The target is a DNA-binding NarL/FixJ family response regulator from Hansschlegelia.

Target sequence: MRVLILEDQAIVGLEVEAIVRARLPGATVTLAATIREGRDVARGTVDLALLDIDVADGKTYELASDLDRAGARVIFVSGSTRADTPQGLTHLAFISKPFSHFEIVRAIEEACAEAPRARRTEDL

Starting minibinder: QSLFPTEEEAKELAKKVIELAKEKRVRTKSFKENLIKEVEELLTDENAEIYGRILERVYKLLQ

Predicted starting complex, target first:
Amino acid sequence: MRVLILEDQAIVGLEVEAIVRARLPGATVTLAATIREGRDVARGTVDLALLDIDVADGKTYELASDLDRAGARVIFVSGSTRADTPQGLTHLAFISKPFSHFEIVRAIEEACAEAPRARRTEDL
Amino acid sequence: QSLFPTEEEAKELAKKVIELAKEKRVRTKSFKENLIKEVEELLTDENAEIYGRILERVYKLLQ
Repeated sequence: MRVLILEDQAIVGLEVEAIVRARLPGATVTLAATIREGRDVARGTVDLALLDIDVADGKTYELASDLDRAGARVIFVSGSTRADTPQGLTHLAFISKPFSHFEIVRAIEEACAEAPRARRTEDL
Repeated sequence: QSLFPTEEEAKELAKKVIELAKEKRVRTKSFKENLIKEVEELLTDENAEIYGRILERVYKLLQ
């Protein structure tokens, strides 16, 4: 399983990584701090993404939409309000900062309980 | 132990954290740069005991 964590507060990103690695010990985890680097990672396969919404080079909504359309499971982890979430992304899991360990673990478990989504090529 | 991190001990730990951050290949360049900046900002705080504890946690997370 390939996991992207996008968070520009690096120490926060390390805490999220530790939770992911403990719950998914076989996962390949990449930590990125910009949307540009997140997109570079997303050129490969991403099975699970944990995205802050507001990072140094903008908002991650468009990246989240692209990942969701590509069949990745996307979880927002953000200090932004859920109410600002674009209509097409309201089905994505949302964890408010500050978060607990339990909230991250539960979101990962719920995302991974679903069967892997087939990549949708006809919708592109 | 009853010893608290001194300013000097916390600065030494920060150097170890920065070296570990540079060695890891699964993290992006921007992430490494942000980690180094955050560590350097911690060292500007007056309270060495607090930022020393944060640095100990970060060091463990990088291993």

None of these binders has been made or tested; all structures and binding effects are computed predictions.

Q: What happens to affinity when F31M and E38Y are introduced into the starting binder, our first parent?

A: Predicted affinity falls sharply. In the parent's second helix, Phe31 rests on target Ala10, Leu14 and Leu31, while Glu38 hydrogen-bonds to the backbone of target Ala10 and Ile11. The mutant cannot be placed reliably. Losing the ring, the carboxylate or both could be responsible.

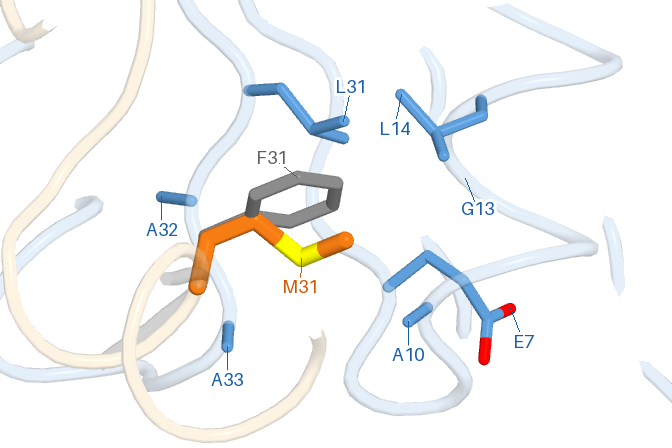
F31M near target Ala10, Leu14 and Leu31, with the old side chain gray, the new one orange and target residues blue. In every panel, a dashed line is a polar contact in that particular model; some don't hold up in repeat predictions, and the text doesn't count them.

Q: What are L42F and L62Q likely to do to binding?

A: Likely diminish it. Binder Leu42 only grazes target Ile11, but Leu62, in the third helix, lies against target Leu14. No clear binding arrangement emerges, perhaps because polar glutamine is a poor partner for leucine.

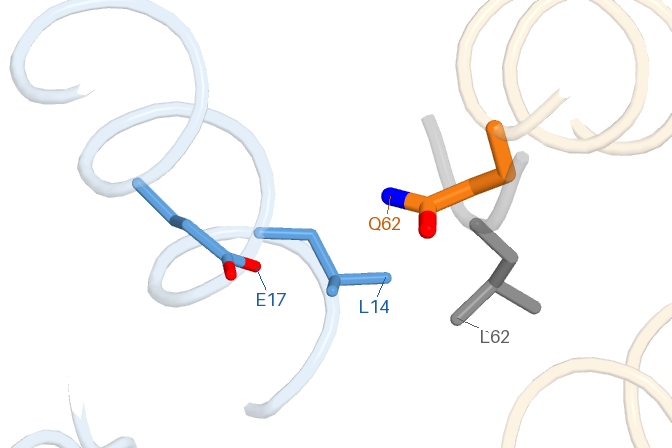
L62Q overlaid on the parent's pose, near target Leu14 and Glu17.

Q: What happens to binding if we go with N34Y and L61Y?

A: It is predicted to weaken. Binder Asn34 hydrogen-bonds to the backbone of target Asp8, and binder Leu61 sits against target Leu14 and Glu15. The mutant's placement is uncertain; either tyrosine may be too bulky.

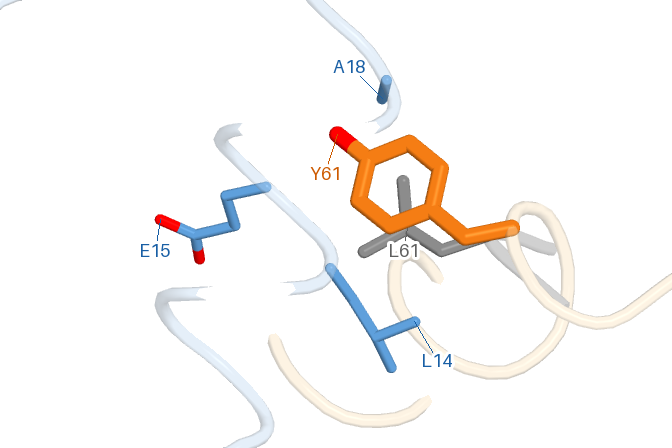
L61Y near target Leu14, Glu15 and Ala18.

Q: Does the T28W, N34H mutant enhance binding?

A: No, it greatly reduces predicted binding. Thr28, in a binder loop, hydrogen-bonds to target Glu37 and the backbone of target Leu31. That hydroxyl goes, along with the Asn34 amide that reaches target Asp8. With no dependable model of the complex, neither mutation can be singled out.

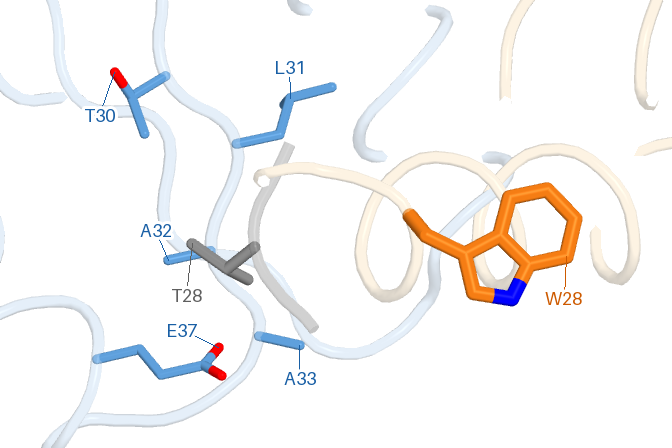
T28W overlaid on the parent's pose, near target Leu31, Ala32 and Glu37.

Q: What happens to affinity when F31Y and E38P are introduced?

A: Computed affinity drops steeply, and the binder finds no convincing position. Tyrosine adds a hydroxyl to a ring facing nonpolar target residues. Proline removes Glu38's hydrogen-bonding side chain and may distort the binder's second helix.

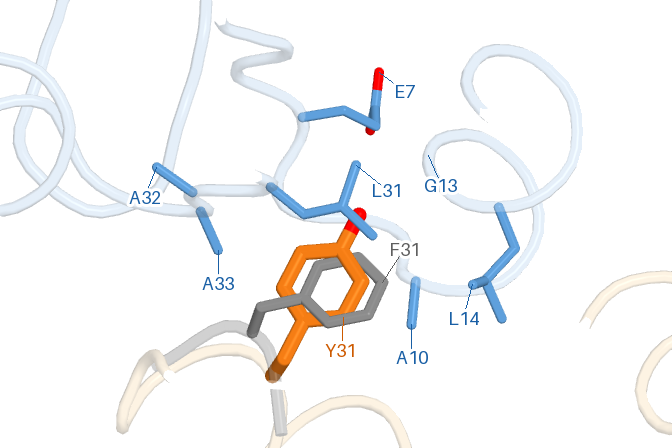
F31Y near target Ala10, Leu14 and Leu31.

Q: What are S30A and A48P likely to do to binding?

A: Likely enhance it, so this mutant becomes the parent. Binder Ala30 loses serine's side-chain hydrogen bond to target Glu37 but keeps the backbone one. Binder Lys29 adds its own backbone bond to Glu37, and Phe31 gains contact with target Gly13 and Ala33. Binder position 48 has no lasting target contact before or after. The second helix may sit more snugly, though either mutation could be the cause.

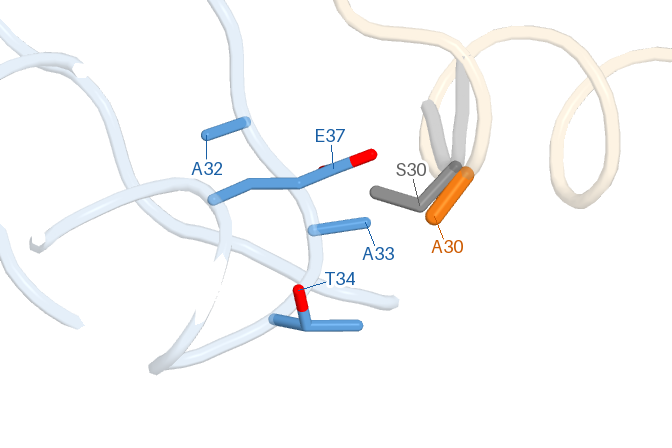
S30A near target Ala33, Thr34 and Glu37.

Q: What happens to binding if we go with K29L and L35R?

A: It gets much weaker in the prediction, with no reliable pose. Binder Lys29 bonds to target Glu37 through its backbone, which leucine could also do. Binder Leu35 covers target Ala10 and Leu14, so burying arginine's charge there is the likelier problem.

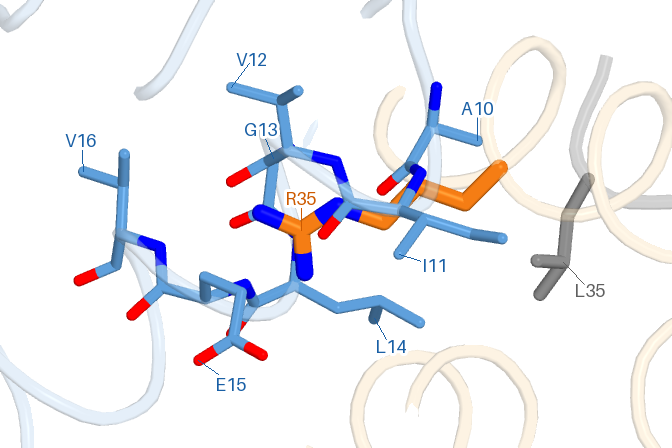
L35R overlaid on the parent's pose, near target Ala10, Ile11 and Leu14.

Q: Does the F31L, L61F mutant enhance binding?

A: No, predicted binding is far weaker. The binder's new Leu31 keeps target Ala10, Leu31 and Ala33 but loses Gly13, Leu14 and Ala32. Binder Phe61 keeps target Leu14 but trades Glu15 for Glu17, Ala18 and Arg21. The binder loop also loses its backbone bonds to target Leu31. Hydrophobicity alone seems insufficient; shape probably matters too.

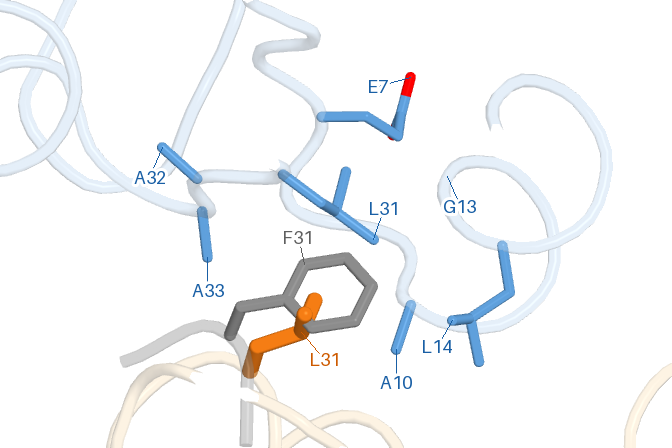
F31L near target Ala10, Leu14 and Leu31.

Q: What happens to affinity when F31T and L61A are introduced?

A: Predicted affinity falls a long way, and the complex is left ill-defined. Both mutations shrink binder side chains that cover target Leu14, probably leaving too little nonpolar surface in contact.

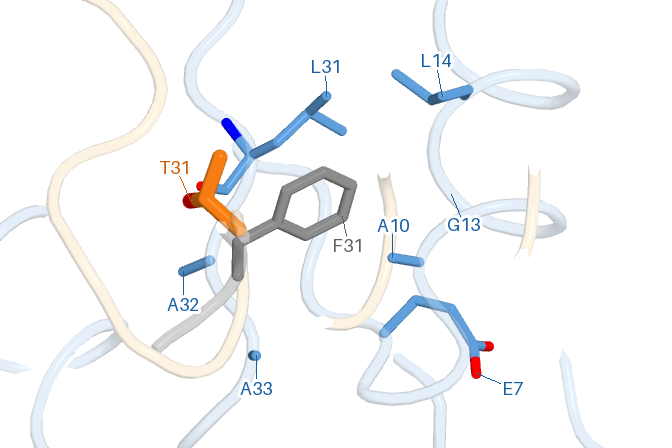
F31T overlaid on the parent's pose, near target Ala10, Leu14 and Leu31.

Q: What are E38N and R57N likely to do to binding?

A: Likely diminish it greatly. Binder Asn38 still hydrogen-bonds to the backbone of target Ala10 and Ile11. Binder Asn57, however, loses arginine's salt bridge to target Glu15 and only brushes Ala18 and His101. The binder shifts, gaining packing around target Ile11 but losing its loop's hold on target Leu31. The missing charge pair may contribute.

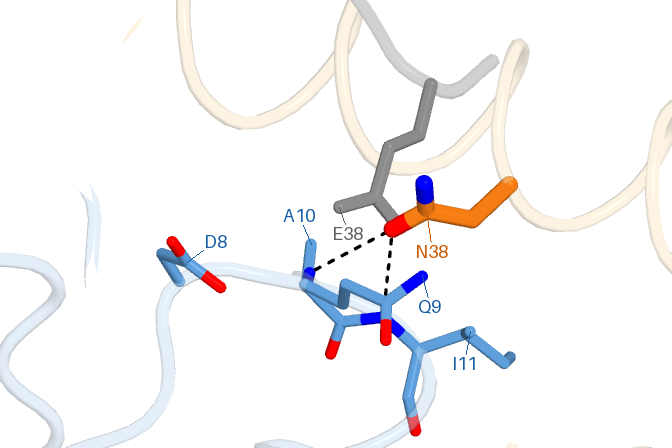
E38N near target Gln9, Ala10 and Ile11.

Q: What happens to binding if we go with R27A and F31Q?

A: It is expected to weaken severely. Alanine cannot keep binder Arg27's salt bridge to target Glu17, and glutamine puts a polar group where Phe31 meets a nonpolar patch. Either could explain why no credible pose appears.

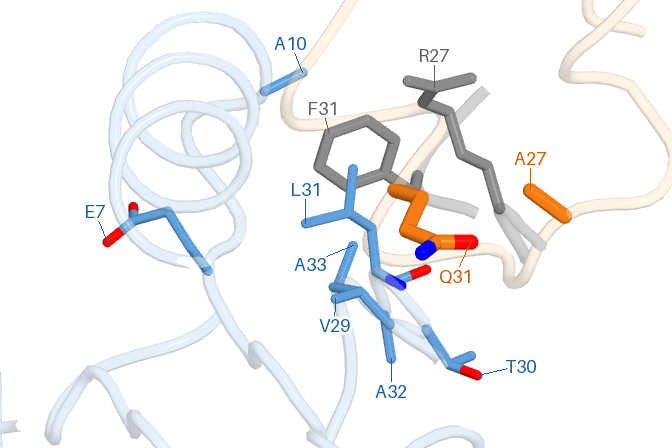
F31Q and R27A overlaid on the parent's pose, near target Ala10, Thr30 and Leu31.

Q: Does the T28F, L42I mutant enhance binding?

A: Yes, it enhances predicted binding and becomes the parent. Binder Phe28 gives up threonine's hydrogen bonds and spreads over target Thr30, Ala32, Glu37, Asp40 and Val41. Binder Arg27 switches its salt bridge from target Glu17 to Asp40, and binder Lys24 now touches target Leu14. Ile42, like the leucine before it, hardly reaches target Ile11. The ring's broad packing is thus the likelier source of the gain, although it is never tried alone.

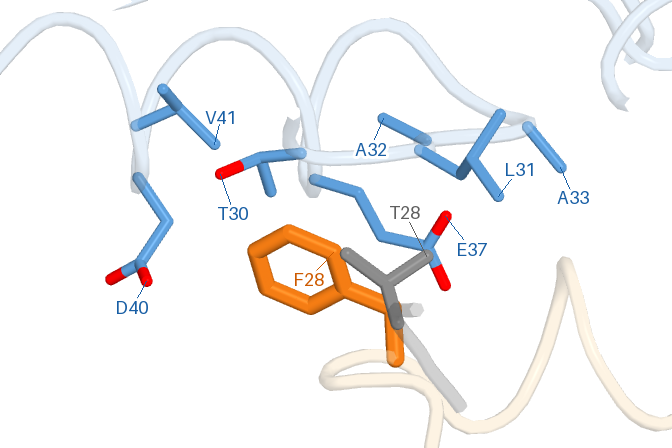
T28F near target Thr30, Ala32, Glu37, Asp40 and Val41.

Q: What happens to affinity when K24E and L61R are introduced?

A: Computed affinity falls sharply. In the binder loop, Glu24 loses lysine's contact with target Leu14. Binder Arg61 leaves target Leu14 and Glu15 for a salt bridge with Glu17, but comes near the like charge of target Arg21. The new bridge apparently cannot offset these costs.

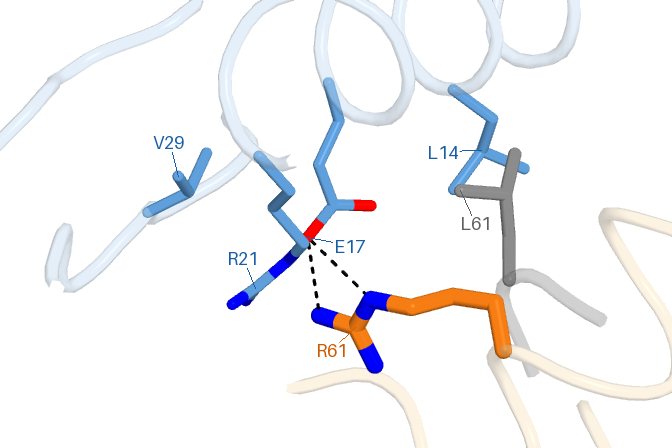
L61R near target Leu14, Glu17 and Arg21, with the parent overlaid on the mutant's pose.

Q: What are E7R and K24E likely to do to binding?

A: Likely diminish it substantially. Position 7, in the binder's first helix, makes no steady target contact either way, while Glu24 again fails to hold target Leu14. Two large losses sharing K24E cast suspicion on it, perhaps because glutamate is unwelcome near target Glu17.

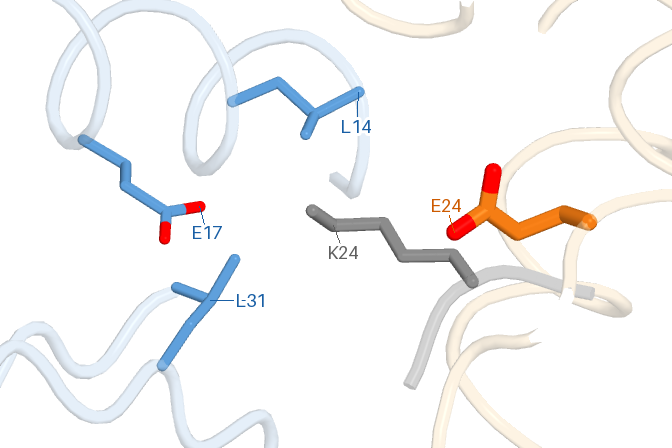
K24E near target Leu14, Glu17 and Leu31.

Q: What happens to binding if we go with L3P and L61R?

A: Predicted binding gets weaker. Binder position 3 stays clear of the interface. Arg61 again pairs with target Glu17 close to Arg21, and although binder Val58 picks up target Leu14, Lys24 loses it. Leucine's nonpolar packing seems to suit position 61 better.

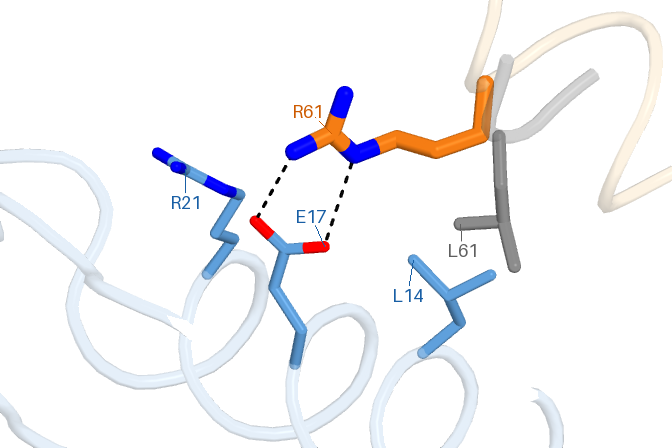
L61R beside target Leu14, Glu17 and Arg21, with the parent overlaid on the mutant's pose.

Q: Does the R27K, I50E mutant enhance binding?

A: No, it is predicted to reduce binding greatly. Binder Lys27 keeps the salt bridge to target Asp40 but loses arginine's packing on Thr30. Position 50 has no steady target contact. These small differences do not explain so large a drop; glutamate might unsettle the binder's own fold.

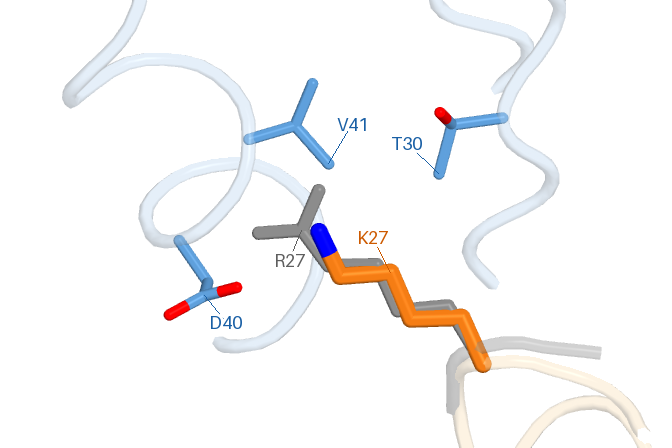
R27K near target Thr30, Asp40 and Val41.

Q: What happens to affinity when L35I and R57H are introduced?

A: Expected affinity falls heavily, with no trustworthy pose. Isoleucine branches closer to the backbone than binder Leu35 and may fit target Ala10 and Leu14 poorly. Histidine, shorter and mostly neutral, is unlikely to preserve binder Arg57's salt bridge to target Glu15.

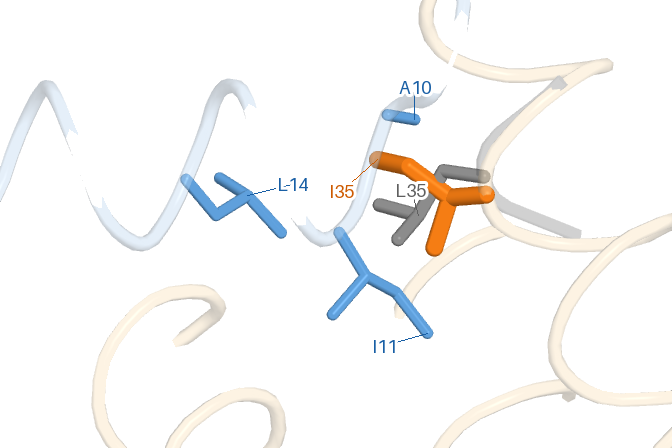
L35I near target Ala10, Ile11 and Leu14.

The best design carries T28F, S30A, L42I and A48P. It has a confidently modelled interface and is predicted to bind far better than the starting binder.

Final sequence: QSLFPTEEEAKELAKKVIELAKEKRVRFKAFKENLIKEVEEILTDENPEIYGRILERVYKLLQ

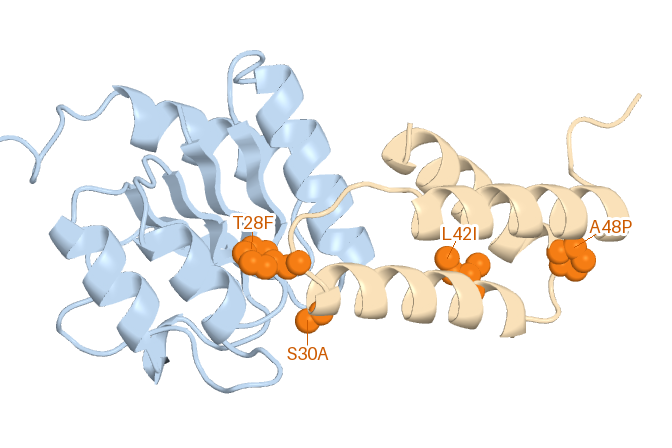
The final complex, with the target pale blue, the binder pale orange and side chains that differ from the start as orange spheres.

Q: What does this target want from a binder?

A: The predictions favor close nonpolar packing around target Ala10, Ile11 and Leu14, supplied by binder Phe31, Leu35, Val58 and Leu61, with Phe28 covering the area around target Ala32 and Val41. They also favor binder Arg27 and Arg57 opposite target Asp40 and Glu15, and Lys24 beside target Leu14. Binder Asn34 and Glu38 supply hydrogen bonds to the target backbone, while a small alanine suffices at position 30, whose backbone bonds to target Glu37.

Every replacement at binder positions 31, 35, 38, 57 and 61 comes with weaker predicted binding, though always alongside another mutation. The predictions argue against shrinking or reshaping the central hydrophobic side chains, putting polar or charged groups in their place, placing glutamate at position 24, or giving up the arginines.